The target is an N-terminal domain-containing protein from Lachnospiraceae.

Target sequence, possibly a single domain of the protein: MTNTQIIISEAIANGIYTKEEVDAILESGRMIPVHTFQTWKSAGYIVRKGEHAKITTRLWKFTNKKAGEADGDADGEANNHYYLAKAFLFTADQVEKIATA

Starting nanobody, numbered sequentially rather than by an antibody scheme: QVQLAESGGGLVQAGGSLRLSCAASGRLSSFVYTGWFRQAPGKERDFVAGISRGSGITYYADSVKGRFTITRDNYKNTLYLQMDSLKPEDTAVYYCKGLSLGRDDYTASSVWGQGTLVTVSS

Computed backbone of the complex, before any changes:
């Protein structure tokens, strides 16, 4: 499953959007507005003070760090790979645009 | 922001019909998706029917398929739910919902009506 598929599945399972609403959002050429804090921030939004993640899940993250580096079983070579990491997701109603003036 | 108001609820005998209306305070087409939900006492709010703006695809919960019909009138800015062959299990407060996307690629908001009560007597 891709991260996009994981986020959609979690949004439906957690009652954030129905499948029908997701279909309508995707039909419009948009992504569903359910993102990590960092993704929101990169888009110019901040999670409002006091808000808590609506969804906790695991998403694929990329690393070029050696597998097992901390335990010494790696051979010292960098290794590009993906791994599942805990992720906290916030909805559009929990964010506000970062002030520019 | 466009607001939604439901009407047409009431008391009806099993087997009867009602038509619910959801009037928008502005352009109904500002929503990419509009639909009906219902909440029976002590239960969560459940999906009933919906319609997408673009393709106009209609969706129905299995429990109402063949009995309920959703339609949209963009001239009158009104969403309708025709409910036929009503059953006591259809008793609920019915809510209209509109989903809007923000101008950027990232935001969305939902608008709910205040609800209209439908009671189906056995």
């Amino acid at each position: 499953m891709t991260n996009t598929q994981i986020i959609i599945s979690e949004a439906i399972a957690n009652g954030i959007y129905t499948k029908e609403e997701v279909d309508a959002i995707l039909e419009s050429g948009r992504m569903i507005p359910v993102h990590t804090f960092q993704t929101w921030k990169s888009a110019g939004y901040i999670v409002r003070k006091g808000e808590h993640a609506k969804i906790t899940t695991r998403l694929w993250k990329f690393t070029n760090k050696k597998a097992g580096e901390a335990d010494g079983d790696a051979d010292g070579e960098a290794n590009n790979h993906y791994y599942l990491a805990k992720a906290f997701l916030f909805t559009a109603d929990q964010v506000e645009k970062i002030a520019t003036a | 922001q466009v607001q939604l108001a439901e009407s047409g609820g009431g008391l009806v005998q099993a087997g009867g019909s009602l038509r619910l209306s959801c009037a928008a305070s502005g352009r109904l087409s500002s929503f990419v998706y509009t639909g009906w939900f219902r909440q029976a006492p002590g239960k969560e709010r459940d999906f009933v029917a919906g319609i997408s703006r673009g393709s106009g695809i209609t969706y129905y919960a299995d429990s109402v398929k063949g009995r309920f019909t959703i339609t949209r009138d963009n001239y009158k800015n009104t969403l309708y739910l025709q409910m036929d062959s009503l059953k006591p299990e259809d008793t609920a407060v019915y809510y209209c919902k509109g989903l809007s996307l923000g101008r950027d690629d990232y935001t969305a908001s939902s608008v709910w009506g205040q609800g209209t009560l439908v009671t189906v007597s056995s």

Every structure and outcome here is a computed prediction, and no affinity has been measured.

Q: What does Tyr33Arg, in the binder's CDR1, do to the starting design, which serves as the first baseline?

A: The modelled interface deteriorates, and the edit is dropped. Tyr33 lies against the target's Glu20, Glu21 and Ala24, whereas the arginine variant cannot be placed reliably on the target. A positive charge might seem suited to glutamates, but this helical surface may favor a broad ring resting on the carbon portions of its side chains.

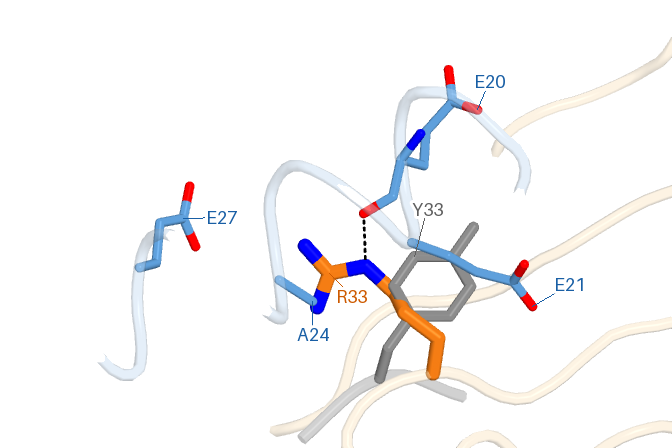
Tyr33Arg near the target's Glu20, Glu21, Ala24 and Glu27, with the old side chain gray, the new one orange and target residues blue. Throughout, dashed lines are the polar contacts of just the one model drawn; the text goes by what most predictions agree on, which may be fewer bonds.

Q: How does Gly54Arg fare in CDR2?

A: The prediction is essentially unchanged, so the baseline stays. Gly54 only grazes the target's Glu27, while arginine forms a hydrogen bond to that residue's backbone. The bond may merely offset the cost of ordering a long, flexible side chain.

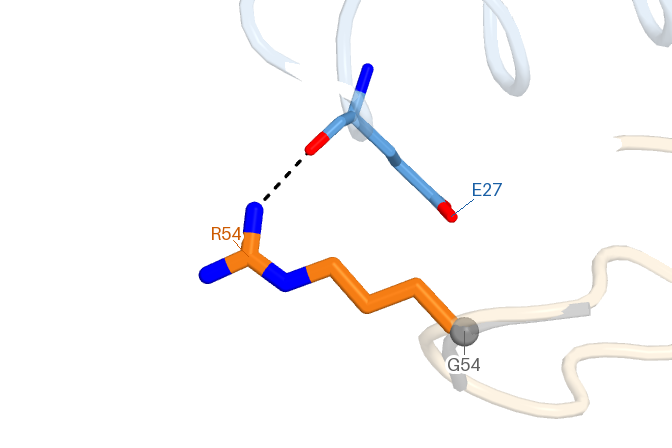
Gly54Arg beside the target's Glu27.

Q: What happens when Ile57Thr in CDR2 is paired with Asp105Gly in CDR3?

A: The modelled interface improves, and both edits enter the baseline. Position 57 has only marginal contact with the target's Glu27 before and after. Position 105 keeps its backbone hydrogen bond to the target's Arg30, while the binder's Asp104 loses its own. These contacts do not explain the gain, and neither edit can be credited alone.

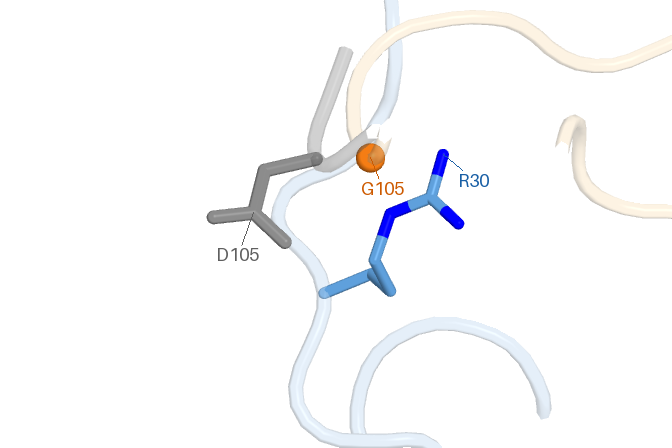
Asp105Gly beside the target's Arg30.

Q: What does Gly54Arg do on this updated baseline?

A: Again the prediction holds level, and glycine stays. Here Gly54 has no consistent contact with the target. Arg54 rests against the target's Glu27 and makes hydrogen bonds with it involving the backbone of each partner, a reminder that added contacts need not make a better design.

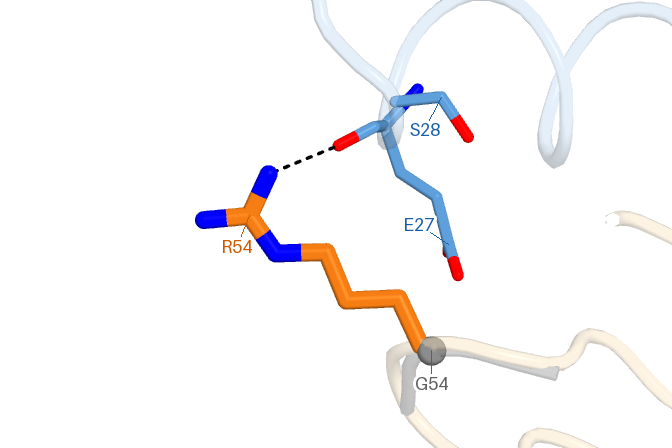
Gly54Arg near the target's Glu27 and Ser28.

Q: What is the effect of Ser52Asp, also in CDR2?

A: It is expected to hurt badly and is discarded. In the baseline, Ser52 forms a hydrogen bond with the target's Glu27. Aspartate instead puts a negative charge beside that glutamate, and the binder's Ser55 loses its bond to Glu27 too. Replacing a hydrogen-bond donor with a repelling charge probably unsettles this part of the loop.

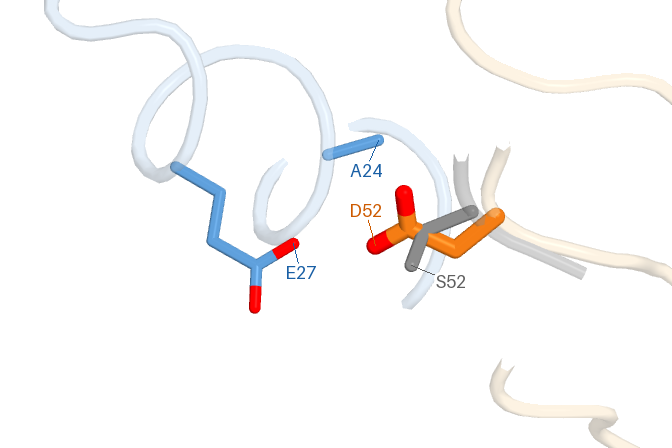
Ser52Asp near the target's Ala24 and Glu27.

Q: How does the design respond to Tyr33Phe in CDR1?

A: This edit is expected to help, and Phe33 joins the baseline. The ring covers the target's Glu20, Glu21 and Ala24 just as tyrosine does, so the contacts alone do not explain the difference. One possibility is that tyrosine's hydroxyl gives up water on binding without finding a good partner, a cost phenylalanine avoids.

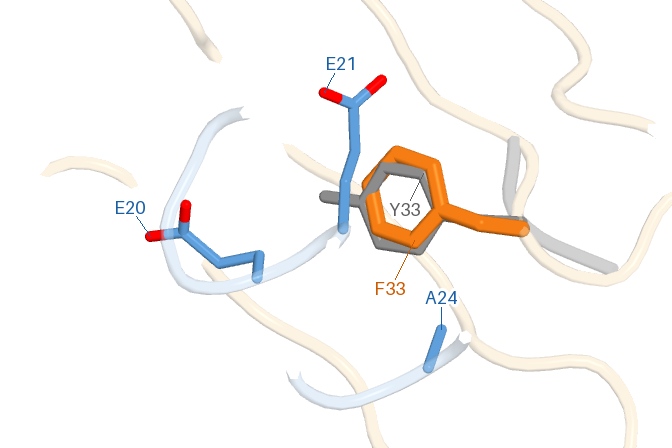
Tyr33Phe with the target's Glu20, Glu21 and Ala24.

Q: What follows from Phe33Val at the same position?

A: The modelled interface deteriorates, so phenylalanine remains. Valine touches the target's Ala24 but no longer reaches Glu20 or Glu21, and the binder's Thr107 loses its backbone hydrogen bond to the target's Arg30. Taken with the tyrosine and arginine results, this suggests that the site favors a large, flat ring over a small hydrophobic group or a flexible charged one.

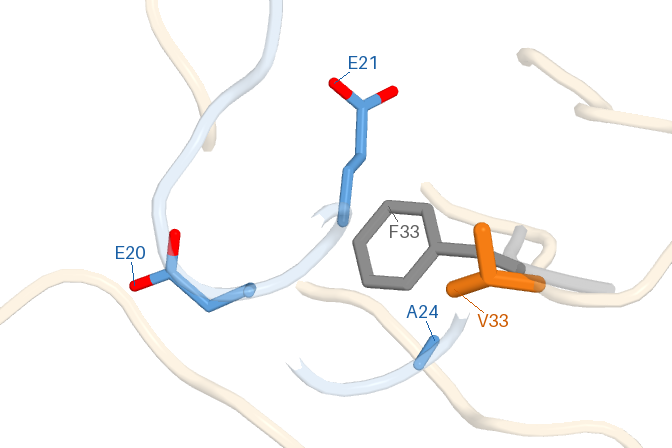
Phe33Val with the target's Glu20, Glu21 and Ala24.

Q: What do Asp104Ala and Gly105Arg do together in CDR3?

A: The pair is expected to hurt, and neither edit is kept. Asp104 leans on the target's Tyr45 and hydrogen-bonds to it; alanine trades this for a backbone bond to the target's Arg30. Position 105 keeps its backbone bond to Arg30, but Thr107 loses its own. The binder's Val32 and Tyr106 gain contact with the target's Ile25 and Trp40, respectively. Losing the Tyr45 interaction or adding positive charge near Arg30 could be responsible, but the trial cannot separate them.

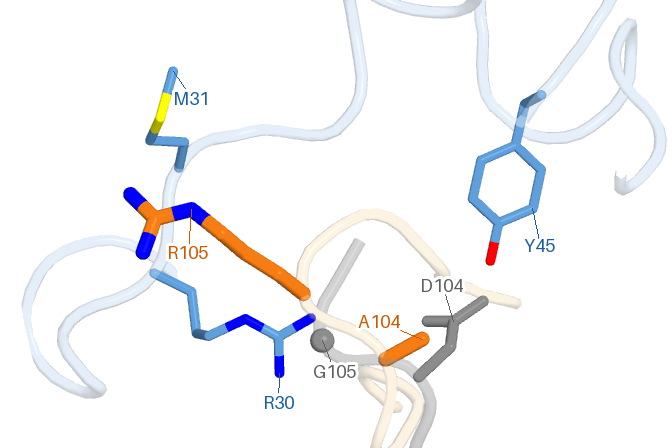
Asp104Ala and Gly105Arg near the target's Arg30, Met31 and Tyr45.

Q: How does Leu101Ile fare in CDR3?

A: The modelled interface improves, and Ile101 is carried forward. Leucine sits against the target's Ile25 and Arg30. Isoleucine keeps that packing, reaches the target's Pro33 and adds a backbone hydrogen bond to Arg30, while the binder's Val32 settles against the target's Ser28 and Arg30. Branching nearer the backbone seems to fit this surface better, even though Thr107 loses its backbone bond to Arg30 and the binder's Arg53 now lies near that positive residue.

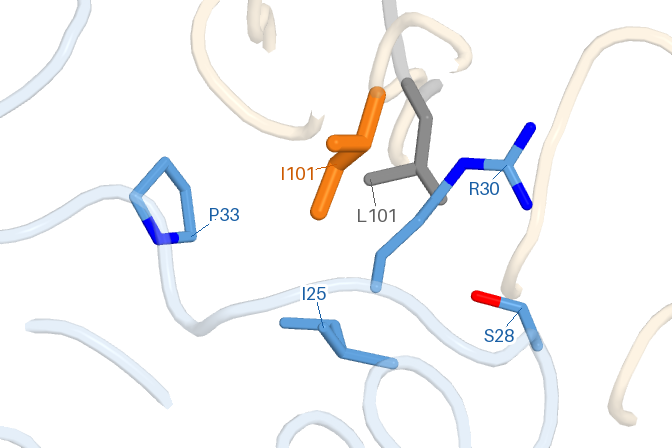
Leu101Ile among the target's Ile25, Ser28, Arg30 and Pro33.

Q: What comes of combining Leu99Tyr and Tyr106His, both in CDR3?

A: The modelled interface deteriorates sharply, and the baseline stands. Tyr99 keeps leucine's contacts with the target's Tyr17 and Ile25 and adds a hydrogen bond to Tyr17. His106 retains the target's Trp40, Ala43 and Tyr45 but loses His35. Elsewhere, the binder's Val32 loses contact with the target's Arg30, Phe33 loses Glu20, and Thr107 swaps packing on Tyr45 for a hydrogen bond. Extra bulk at 99 or a smaller, more polar ring at 106 could disturb the fit; neither is tested alone.

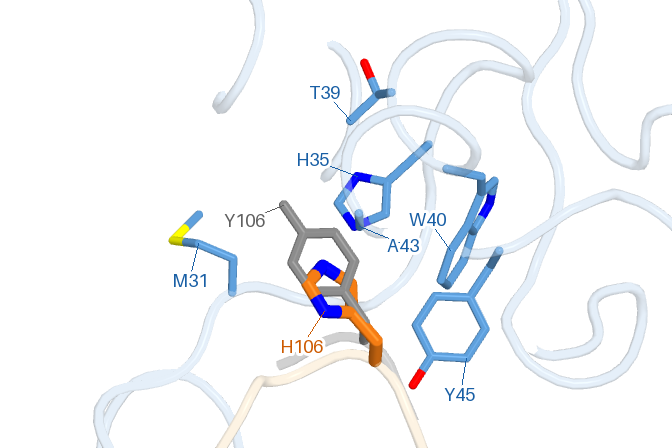
Tyr106His with the target's His35, Trp40, Ala43 and Tyr45.

Q: What does Ser55Gln do in CDR2?

A: It makes no clear difference to the prediction and is not adopted. Serine hydrogen-bonds to the target's Glu27, whereas glutamine lies against that residue and bonds through its own backbone. The binder's Leu99 also gains contact with the target's Glu21. One way of holding Glu27 appears to substitute for another.

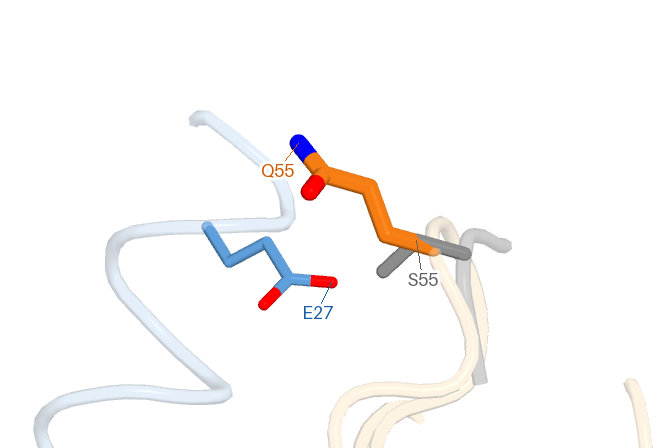
Ser55Gln beside the target's Glu27.

Q: How does the design take Tyr59Phe in CDR2?

A: The modelled interface is about as good as before, so Tyr59 stays. Both rings rest on the target's Glu20 and Asp23. Phenylalanine also meets the target's Ala24, but the binder's Phe33 loses contact with Glu20. The hydroxyl seems dispensable here, though removing it brings none of the benefit seen at position 33.

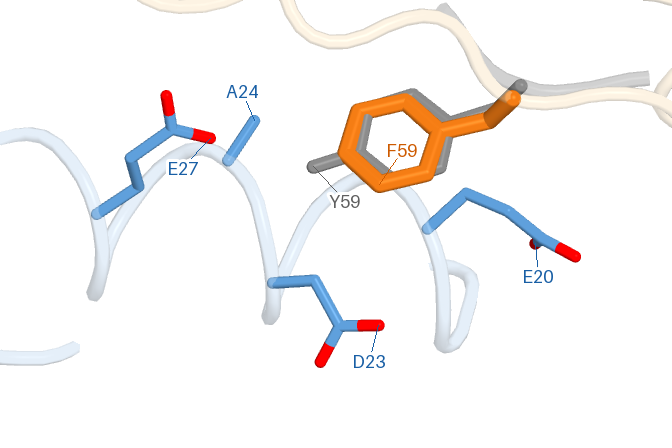
Tyr59Phe near the target's Glu20, Asp23, Ala24 and Glu27.

Q: What is the result of Arg103Val in CDR3?

A: The edit is predicted to be neutral and is set aside. Arginine and valine both merely brush the target's Arg30, which suggests that this side chain contributes little to the interface.

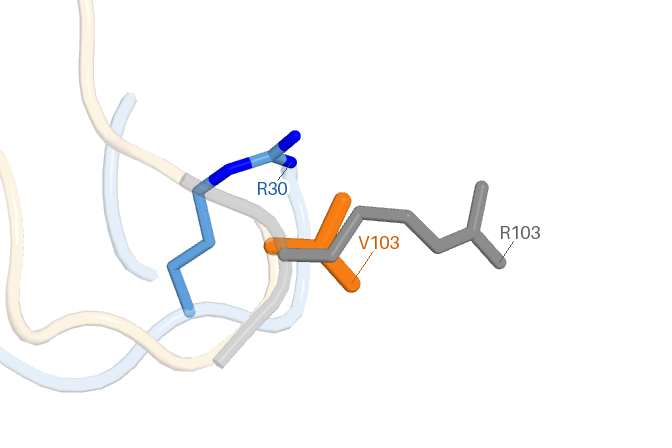
Arg103Val near the target's Arg30.

Q: What happens with Leu99Phe and Tyr106Lys together in CDR3?

A: They are expected to hurt severely, and both are dropped. In the baseline, Leu99 meets the target's Tyr17 and Ile25, and Tyr106 lies among its His35, Trp40, Ala43 and Tyr45. The variant yields no dependable binding arrangement, so its contacts cannot be interpreted. Like the earlier pair at these positions, it enlarges 99 and makes 106 more polar, leaving the blame unassigned.

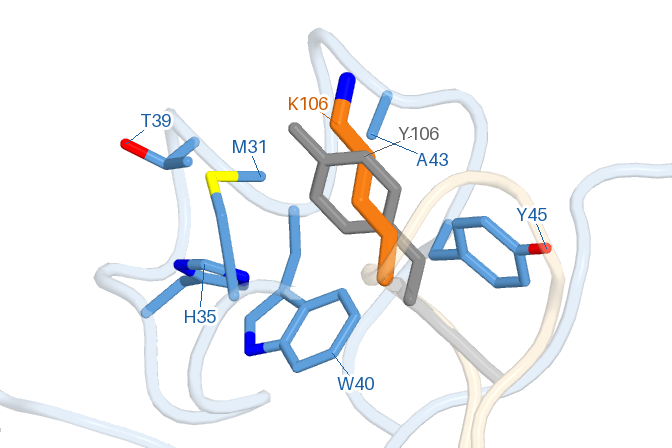
Tyr106Lys near the target's His35, Trp40, Ala43 and Tyr45.

Q: What about Arg103Ile in CDR3?

A: The prediction hardly moves, and Arg103 is retained. Isoleucine, like arginine and valine, only skims the target's Arg30. With charged and hydrophobic residues faring alike, the position looks peripheral.

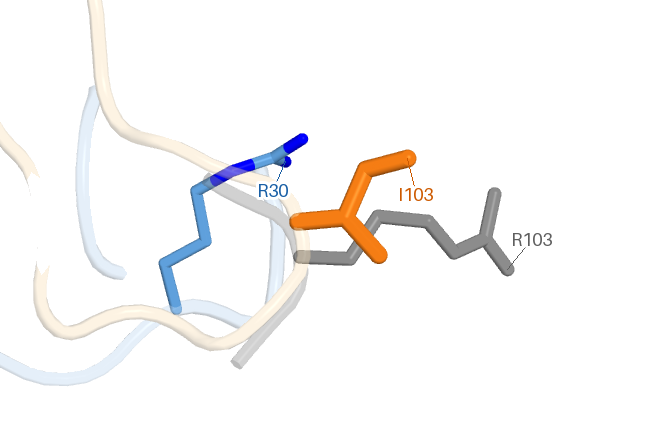
Arg103Ile near the target's Arg30.

Q: How does Ser55His fare in CDR2?

A: It is expected neither to help nor to hurt, so serine stays. Like glutamine, histidine replaces serine's hydrogen bond to the target's Glu27 with a backbone bond and side-chain packing, and the binder's Leu99 again picks up the target's Glu21. The position seems to accept polar residues of quite different sizes.

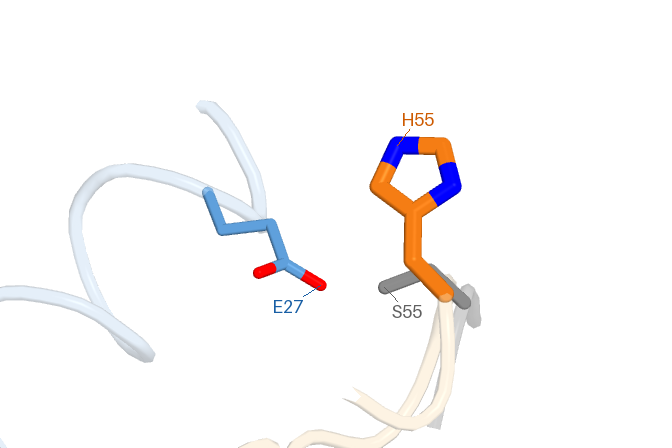
Ser55His beside the target's Glu27.

Q: What does Ile101Lys do in CDR3?

A: The modelled interface deteriorates greatly, and Ile101 is kept. Lysine still touches the target's Arg30 but brings a like charge close to it, losing the backbone hydrogen bond and the packing against the target's Ile25 and Pro33. The binder's Ala108 loses Pro33 as well. New contacts from the binder's Lys97 and Leu99 to the target's Glu21, and from Thr107 to its Ala92, do not compensate. Repulsion and lost hydrophobic contact probably both contribute.

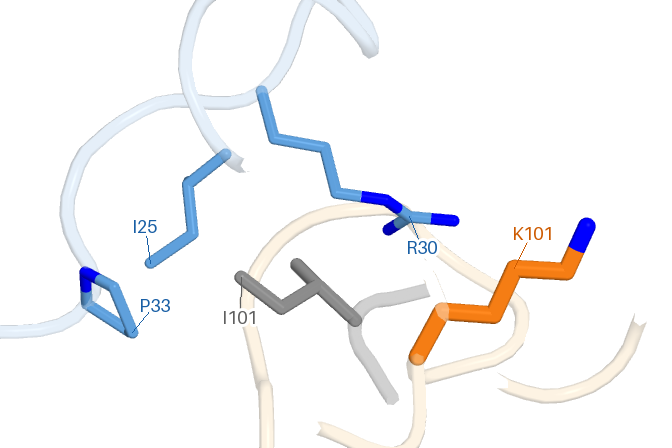
Ile101Lys with the target's Ile25, Arg30 and Pro33.

Q: What is the effect of Tyr106Phe in CDR3?

A: The modelled interface is much the same, and tyrosine remains. Phenylalanine keeps the contacts with the target's His35, Trp40, Ala43 and Tyr45 and adds Thr39. The binder's Gly105 gains a backbone hydrogen bond to His35 and Leu99 touches the target's Glu21, while Gly102 loses its backbone bond to the target's Arg30. This largely aromatic patch appears to accept the ring with or without its hydroxyl.

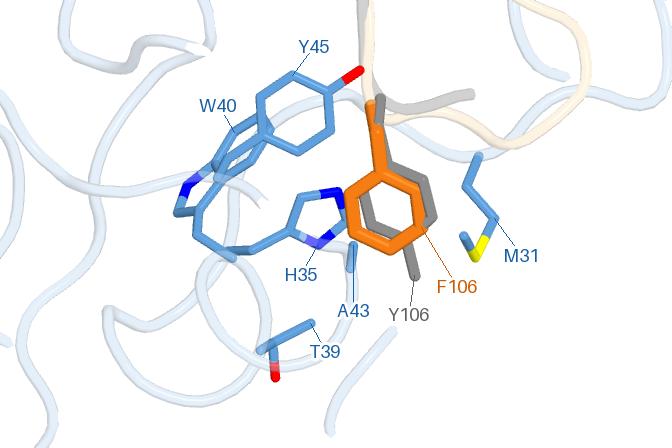
Tyr106Phe with the target's His35, Thr39, Trp40, Ala43 and Tyr45.

Q: How does the design respond to Arg53Gly in CDR2?

A: No clear change is predicted, so the baseline is left as it is. Arg53 places a positive charge near the target's Arg30, whereas glycine makes no lasting contact with the target. Either the repulsion is mild, perhaps screened by water, or the added flexibility of glycine cancels the relief.

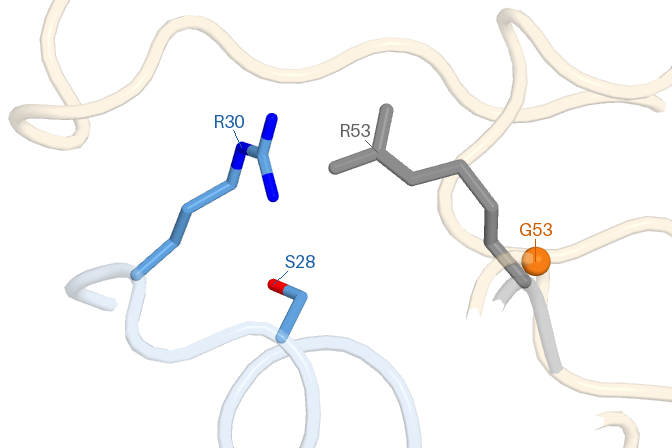
Arg53Gly near the target's Ser28 and Arg30.

The best design overall carries Tyr33Phe, Ile57Thr, Leu101Ile and Asp105Gly. Its modelled interface is confidently placed and greatly improved over the start.

Final sequence: QVQLAESGGGLVQAGGSLRLSCAASGRLSSFVFTGWFRQAPGKERDFVAGISRGSGTTYYADSVKGRFTITRDNYKNTLYLQMDSLKPEDTAVYYCKGLSIGRDGYTASSVWGQGTLVTVSS

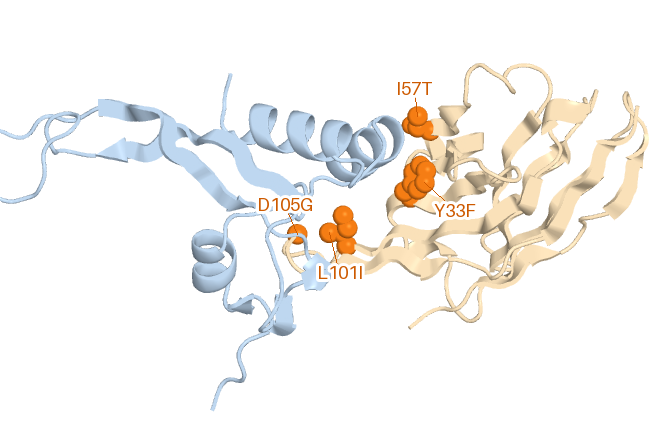
The whole final complex, with the target pale blue, the binder pale orange and the side chains that differ from the start as orange spheres.

Against this target, the predictions favor well-fitted nonpolar side chains at two binder positions. At 33, phenylalanine does best across the target's Glu20, Glu21 and Ala24. At 101, isoleucine does best against the target's Ile25, Arg30 and Pro33. Leucine at 99 and tyrosine or phenylalanine at 106 are the supported choices for the patches around the target's Tyr17 and Trp40, although the damaging edits there are only tested in pairs.

Polar contacts complete the modelled interface. The binder's Ser52, Ser55 and Thr57 all hydrogen-bond to the target's Glu27 in the final design, and the backbone at 101 and 102 holds the target's Arg30. Thr57 and Gly105 are favored as a pair. The binder's Lys97 forms a salt bridge with the target's Glu21, and framework residues Phe37 and Phe47 rest on its Thr18 and Glu20, though none of these is varied.

The predictions argue most strongly against like charges at close-fitting sites: aspartate at binder position 52 beside the target's Glu27, and lysine at 101 beside its Arg30. They also disfavor trading the ring at 33 for valine or arginine, and combining Asp104Ala with Gly105Arg. Binder positions 53, 54, 55, 59 and 103 tolerate the edits tried, but show no predicted gain from them.